The target is a PAS domain-containing protein, and the binder, a nanobody, covers a surface made of helices, short strands and the loops between them. Histidines and leucines lie there among acidic and basic side chains.

Target sequence: MTDINLKGGKLSIEQLNTIFETIPVEFDFVDENDIIRWSSANRHRLFKRTDADLGKHVLEVHPGHSQNHVKQVLHDMHSGDRDSISIMIKHHGQPVNIAFYALRDDQNKYLGCVEVTQDVSKQQAKGSFWRNIMQVLHKK

Starting nanobody, numbered sequentially rather than by an antibody scheme: DVQLQESGGGLVQAGGSLRLSCAASGSTISKLPTGWWRQAPGKEREFVARIFGEDFTYLADSVKGRFTISIDSAENTLALQMNRLKPEDTAVYYCFAASYDEYWGQGTQVTVSS

The predicted pose of the binder on its target:
Amino acid sequence: MTDINLKGGKLSIEQLNTIFETIPVEFDFVDENDIIRWSSANRHRLFKRTDADLGKHVLEVHPGHSQNHVKQVLHDMHSGDRDSISIMIKHHGQPVNIAFYALRDDQNKYLGCVEVTQDVSKQQAKGSFWRNIMQVLHKK
Amino acid sequence: DVQLQESGGGLVQAGGSLRLSCAASGSTISKLPTGWWRQAPGKEREFVARIFGEDFTYLADSVKGRFTISIDSAENTLALQMNRLKPEDTAVYYCFAASYDEYWGQGTQVTVSS
């Protein structure tokens, strides 16, 4: 097994894959051309991805009403006007947080964007009295 | 496999115009993320413009207001209209399309004289 040297240490490819398979957080990476190049292979995904999604434009997996918002976020990240955004949605009755983070190298060059998706129902259950009045609804 | 062939390059005086075309075969160009990149001698390849779905476009700041990117679905071609050309626009211009793999044309030379 070949180790991968990372900032912060070394991992084998097997350890790295197993981390992403195990944690309850989904990652989807788009490159500087807004093309999907990698998705975490979580054992249980909220939003399924297959090898057929690799090479697609990110808008192809965000159809309908949300496309205009995703277009604006992408423009802002490319220009440097935005480094992140987070939204809360309902997916199959559960509160799901979706965040986008611009990735930049040490010279502030745009490398792409990572979409981070997580079911936050356990976190909301801990503060559930306050949050149950209005399940974290925000712009759709 | 997608094949891309650029045309329309040449020598033009500063302030002039050129229209680059990129003919695609092996795929419908309007269904792919496509664009133009350029490379001047001794420099790294530089983004110029991209388009997806005929209406989602982005242009580099250095060419905004001067260049327009478009798709002709009937001819399956990508175009770059270049107006008010400057000597700084001198480069080899590459057509780009992406799917799982990245596809590049062979390049067409644009030379802008002062």

All structures and effects here come from comparing computed models, not from measurement.

## Mutant 1: F52M, F56W, Y100F

Introduced together, F52M, F56W and Y100F are a predicted setback for binding. In the starting nanobody, Phe52 and Phe56 of CDR2 share the target's His57 and Leu59, while Tyr100 of CDR3 rests on target Leu54 and hydrogen-bonds through its backbone to Arg37. The mutant cannot be placed reliably, and no single edit can be blamed.

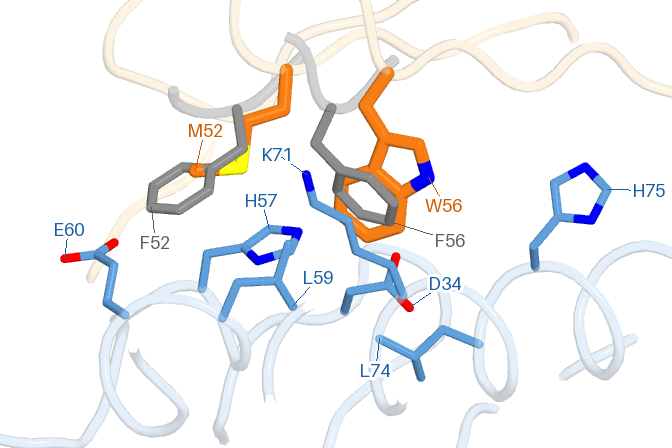
F52M and F56W near target His57, Leu59 and Lys71, with old side chains gray, new ones orange and target residues blue. Only one of the repeated predictions is pictured each time, with dashes for its possible hydrogen bonds; some don't hold up in repeat predictions, and the text doesn't count them.

## Mutant 2: P33V

Predicted binding strength for P33V is far higher than for the starting design. Like proline, valine at this CDR1 position touches the target's Ile35 and His57. The differences lie elsewhere: binder Asp55 gains a salt bridge to Lys71 and Tyr58 a hydrogen bond to Asp34, while Arg50 stops packing against His78 and Ala98 leaves Ile35. Removing proline's backbone constraint may let the loops settle differently. This mutant becomes the current lead.

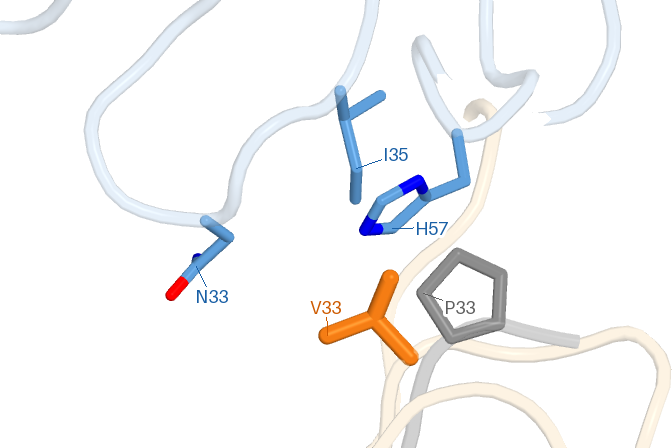
P33V beside target Asn33, Ile35 and His57.

## Mutant 3: F52T, F96Q, Y100Q

The mutant with F52T, F96Q and Y100Q is modelled as a far worse binder than the current lead. Three aromatic rings, which lay against the target's Leu59, Asn33 and Leu54 respectively, give way to smaller polar groups. No dependable pose emerges, perhaps because so much packing surface goes at once.

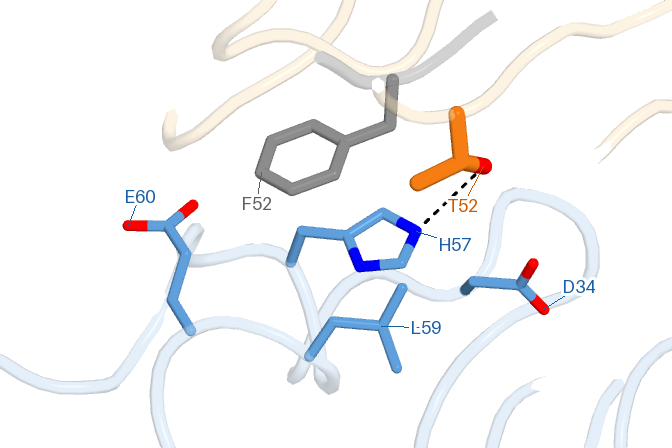
F52T with target His57, Leu59 and Glu60.

## Mutant 4: R50P

With R50P installed, the nanobody is expected to be a far inferior binder. Arg50 of CDR2 touches the target's Asn33 and hydrogen-bonds to His78 and the Glu32 backbone. Proline cannot donate such bonds and may distort the nanobody's own backbone; the mutant's placement is uncertain.

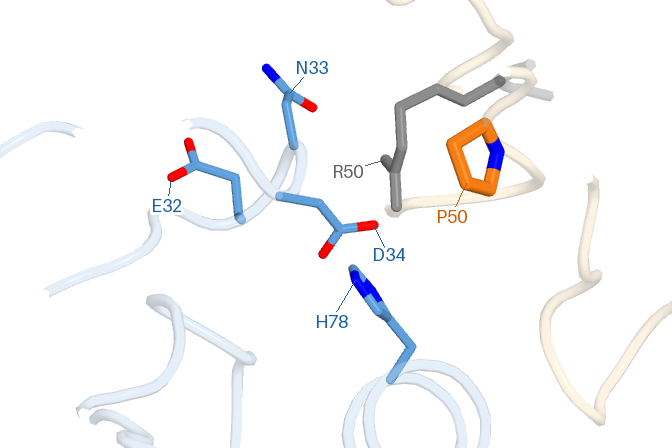
R50P with target Glu32, Asn33, Asp34 and His78.

## Mutant 5: F52L, T57I, Y58K

Combining F52L, T57I and Y58K in CDR2 is a large predicted setback. Binder Thr57 only grazes the target's His75, but Tyr58 lies against Leu74, His75 and His78 and hydrogen-bonds to Asp34. Losing its ring along with that of Phe52 is a plausible cause, though no trustworthy pose is available to show it.

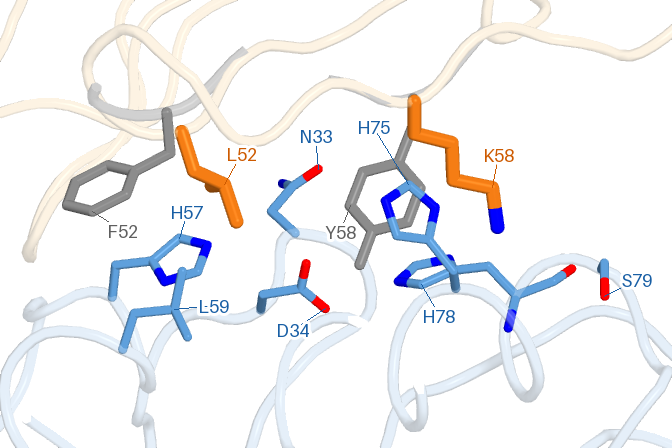
F52L and Y58K laid onto the earlier design's pose, near target His57, Leu59, His75 and His78.

## Mutant 6: Y58F

Computed binding for Y58F is stronger than for the current lead. The ring stays against the target's His75 and His78, while the Asp34 hydrogen bond and the Leu74 contact disappear. Burying a hydroxyl means stripping water from it, and this hydrogen bond may not repay that cost. Phe58 is carried forward.

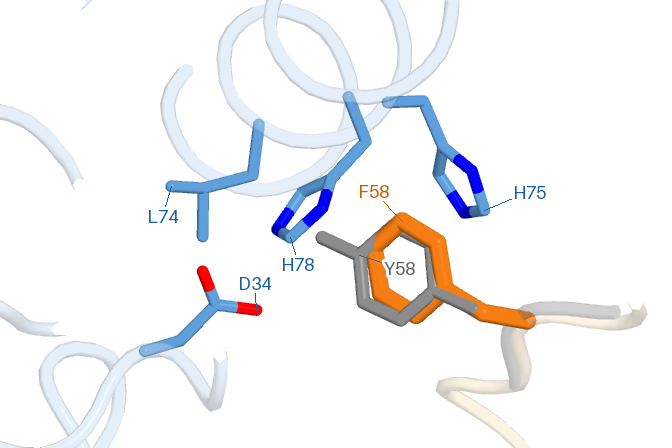
Y58F with target Asp34, Leu74, His75 and His78.

## Mutant 7: T57V

The T57V mutant is predicted to bind about as well as the current lead. Threonine and valine are similar in shape, and each merely brushes the target's His75, so exchanging a hydroxyl for a methyl probably matters little. The lead keeps Thr57.

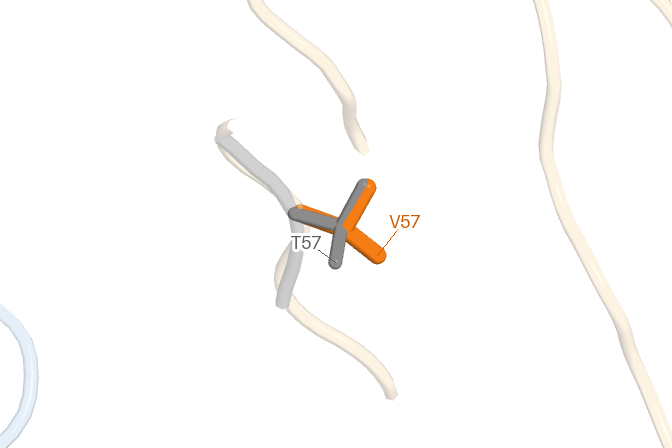
T57V, with no target residue close enough to be drawn.

## Mutant 8: K31R, F58Y, Y100F

With K31R, F58Y and Y100F installed, the nanobody is expected to be an inferior binder. Residue 31 of CDR1 still hardly reaches the target's Glu60, and Phe100 keeps the tyrosine's contacts with Arg37 and Leu54. Tyr58 regains its hydrogen bond to Asp34. That reversal of a favorable edit could explain the decline, although the other two edits may contribute.

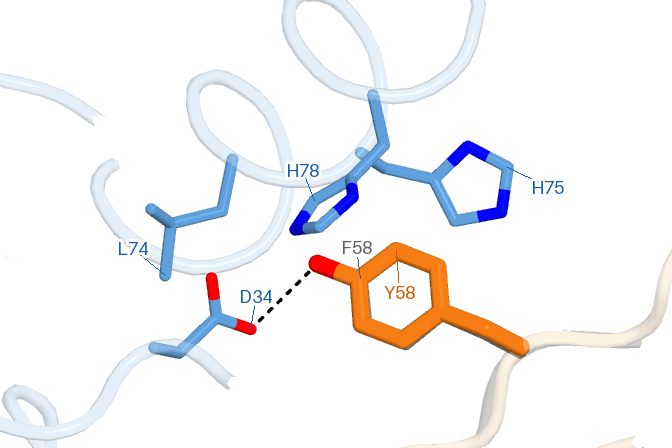
F58Y with target Asp34, His75 and His78.

## Mutant 9: F52K

Introduced alone, F52K is a large predicted setback. Phe52 packs against the target's His57, Leu59 and Glu60. Lysine might in principle pair with the glutamate, yet the mutant finds no reliable pose. This suggests that the patch needs a broad nonpolar face more than a complementary charge.

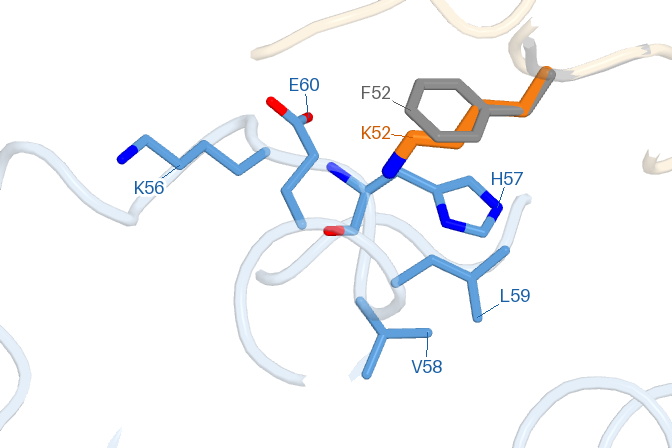
F52K laid onto the earlier design's pose, near target His57, Leu59 and Glu60.

## Mutant 10: F52Y, F96E, Y100N

Predicted binding strength with F52Y, F96E and Y100N is far lower than for the current lead. Tyr52 retains the target's His57 and Leu59 but loses Glu60. In CDR3, Glu96 scarcely meets Asn33, and Asn100 gives up both the backbone bond to Arg37 and the packing on Leu54. Contact thins at all three sites, so their shares cannot be separated.

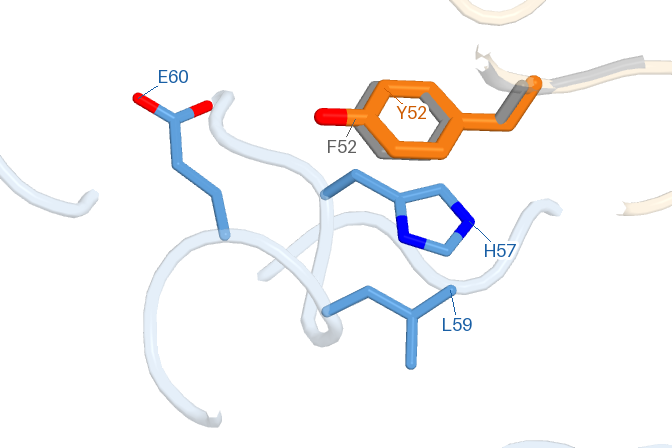
F52Y with target His57, Leu59 and Glu60.

## Mutant 11: R50H

The R50H mutant is modelled as a far worse binder than the current lead. In the lead, Arg50 forms a salt bridge with the target's Asp34 and a hydrogen bond with His78. Histidine loses both, though it still touches Asn33 and now hydrogen-bonds to it. Being shorter and mostly uncharged, it is probably a poor match for this acidic stretch.

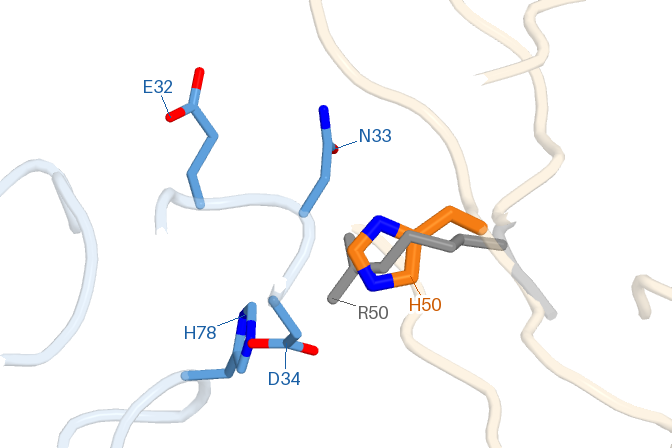
R50H with target Glu32, Asn33, Asp34 and His78.

## Mutant 12: Y100K

With Y100K installed, the nanobody is expected to be an equivalent binder. The hydrogen bond to the target's Arg37 comes from the binder's backbone and survives, while lysine's long carbon chain appears to replace the ring against Leu54. The lead retains Tyr100.

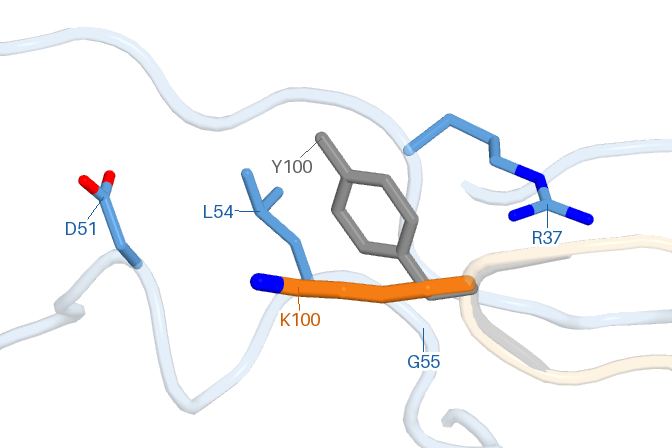
Y100K with target Arg37, Leu54 and Gly55.

## Mutant 13: R50K, T57L, E102K

Introduced together, R50K, T57L and E102K are a predicted improvement. Lys50 trades arginine's links to the target's Asp34 and His78 for hydrogen bonds to Asn33 and the Glu32 backbone. Leu57 remains marginal at His75. In CDR3, Glu102 was only skimming Arg37, whereas Lys102 forms a salt bridge with Glu32.

Other binder residues shift too. Val33 leaves the target's Ile35 and His57 to join Ala98 against Asn33, and Ser99 loses its backbone bond to Arg37 as Tyr100 gains a bond to that residue's backbone. Added positive charge near Glu32 is a reasonable explanation, but no edit is isolated. All three enter the current lead.

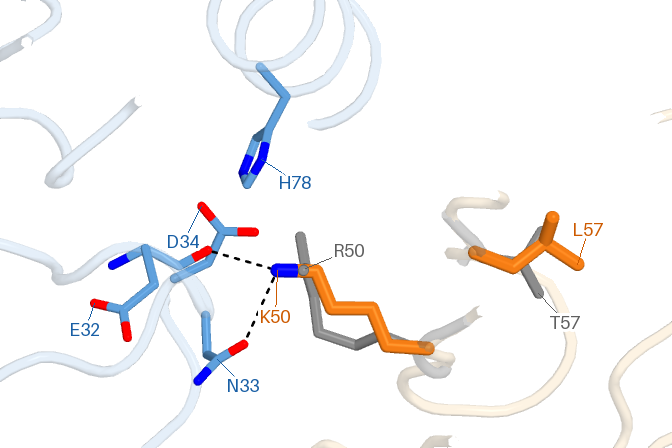
R50K and T57L, shown with target Glu32, Asn33, Asp34 and His78.

## Mutant 14: F58T

Computed binding for F58T is weaker than for the current lead. Threonine loses the target's His78 and only grazes His75. It seems too short to cover the histidines as a flat ring does, so Phe58 stays.

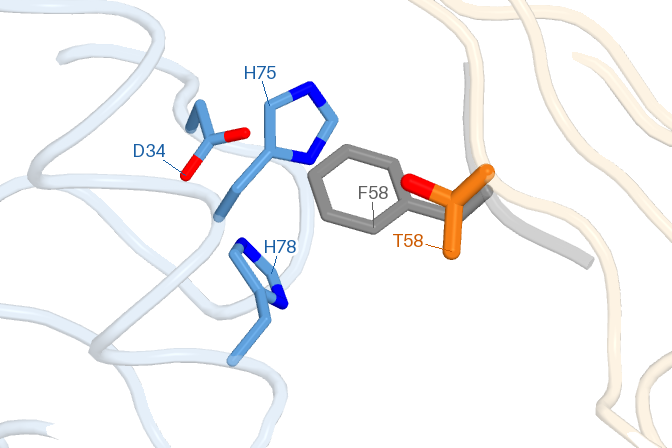
F58T with target Asp34, His75 and His78.

## Mutant 15: V33Y

The V33Y mutant is predicted to be a far worse binder than the current lead. Tyrosine keeps valine's contact with the target's Asn33 and adds His57, but binder Lys50 loses its hydrogen bond to Asn33. The larger ring may crowd this polar site, although the contacts alone hardly explain so large a drop.

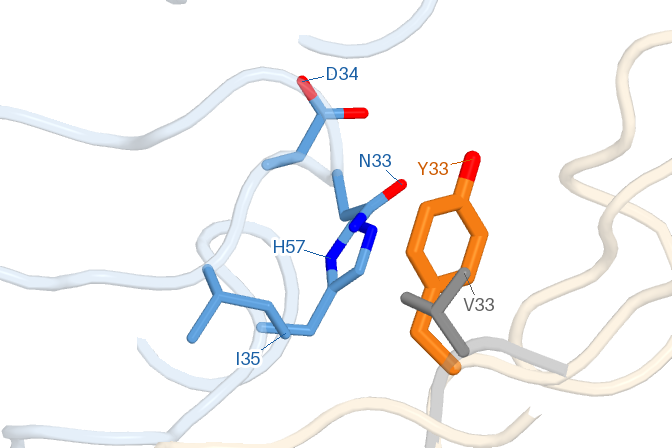
V33Y with target Asn33, Asp34, Ile35 and His57.

## What the target favors

The best design overall is mutant 13, which carries P33V, R50K, T57L, Y58F and E102K. Its interface is modelled with confidence, and its predicted binding is far stronger than that of the starting nanobody.

Final sequence: DVQLQESGGGLVQAGGSLRLSCAASGSTISKLVTGWWRQAPGKEREFVAKIFGEDFLFLADSVKGRFTISIDSAENTLALQMNRLKPEDTAVYYCFAASYDKYWGQGTQVTVSS

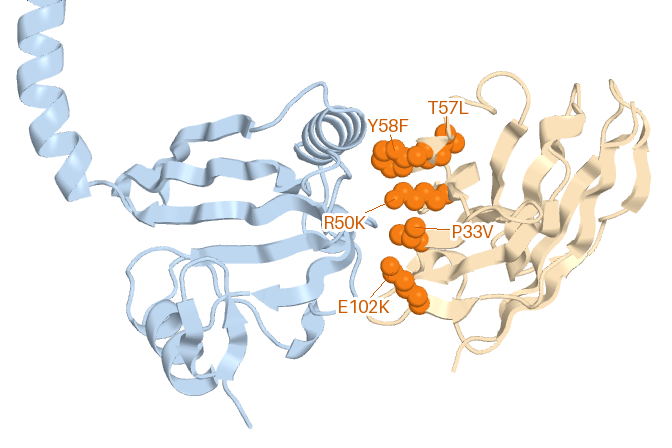
The final complex, with the target pale blue, the binder pale orange and side chains that differ from the start as orange spheres.

The predictions favor an aromatic CDR2 over the target's histidines and leucines. Phe52 covers His57, Leu59 and Glu60, Phe56 stretches from His57 to His75, and Phe58 lies on His75 and His78. Phenylalanine is preferred to tyrosine or threonine at binder position 58, and every mutant that replaces Phe52 fares worse, though only lysine is tested alone there. Phe56 is never changed on its own.

Near the target's Glu32, Asn33 and Asp34, the models favor a long, positive side chain at binder position 50 and a compact valine at 33. Lys102 belongs to the best combination, and salt bridges from binder Lys31 to Glu60 and Asp55 to Lys71 complete the interface. Position 100 accepts tyrosine or lysine, both of which reach Leu54 and keep the backbone bond to Arg37, while position 57 appears permissive.

The predictions argue against proline or histidine at binder position 50, proline or tyrosine at 33, and exchanging several interface rings for small polar groups at once.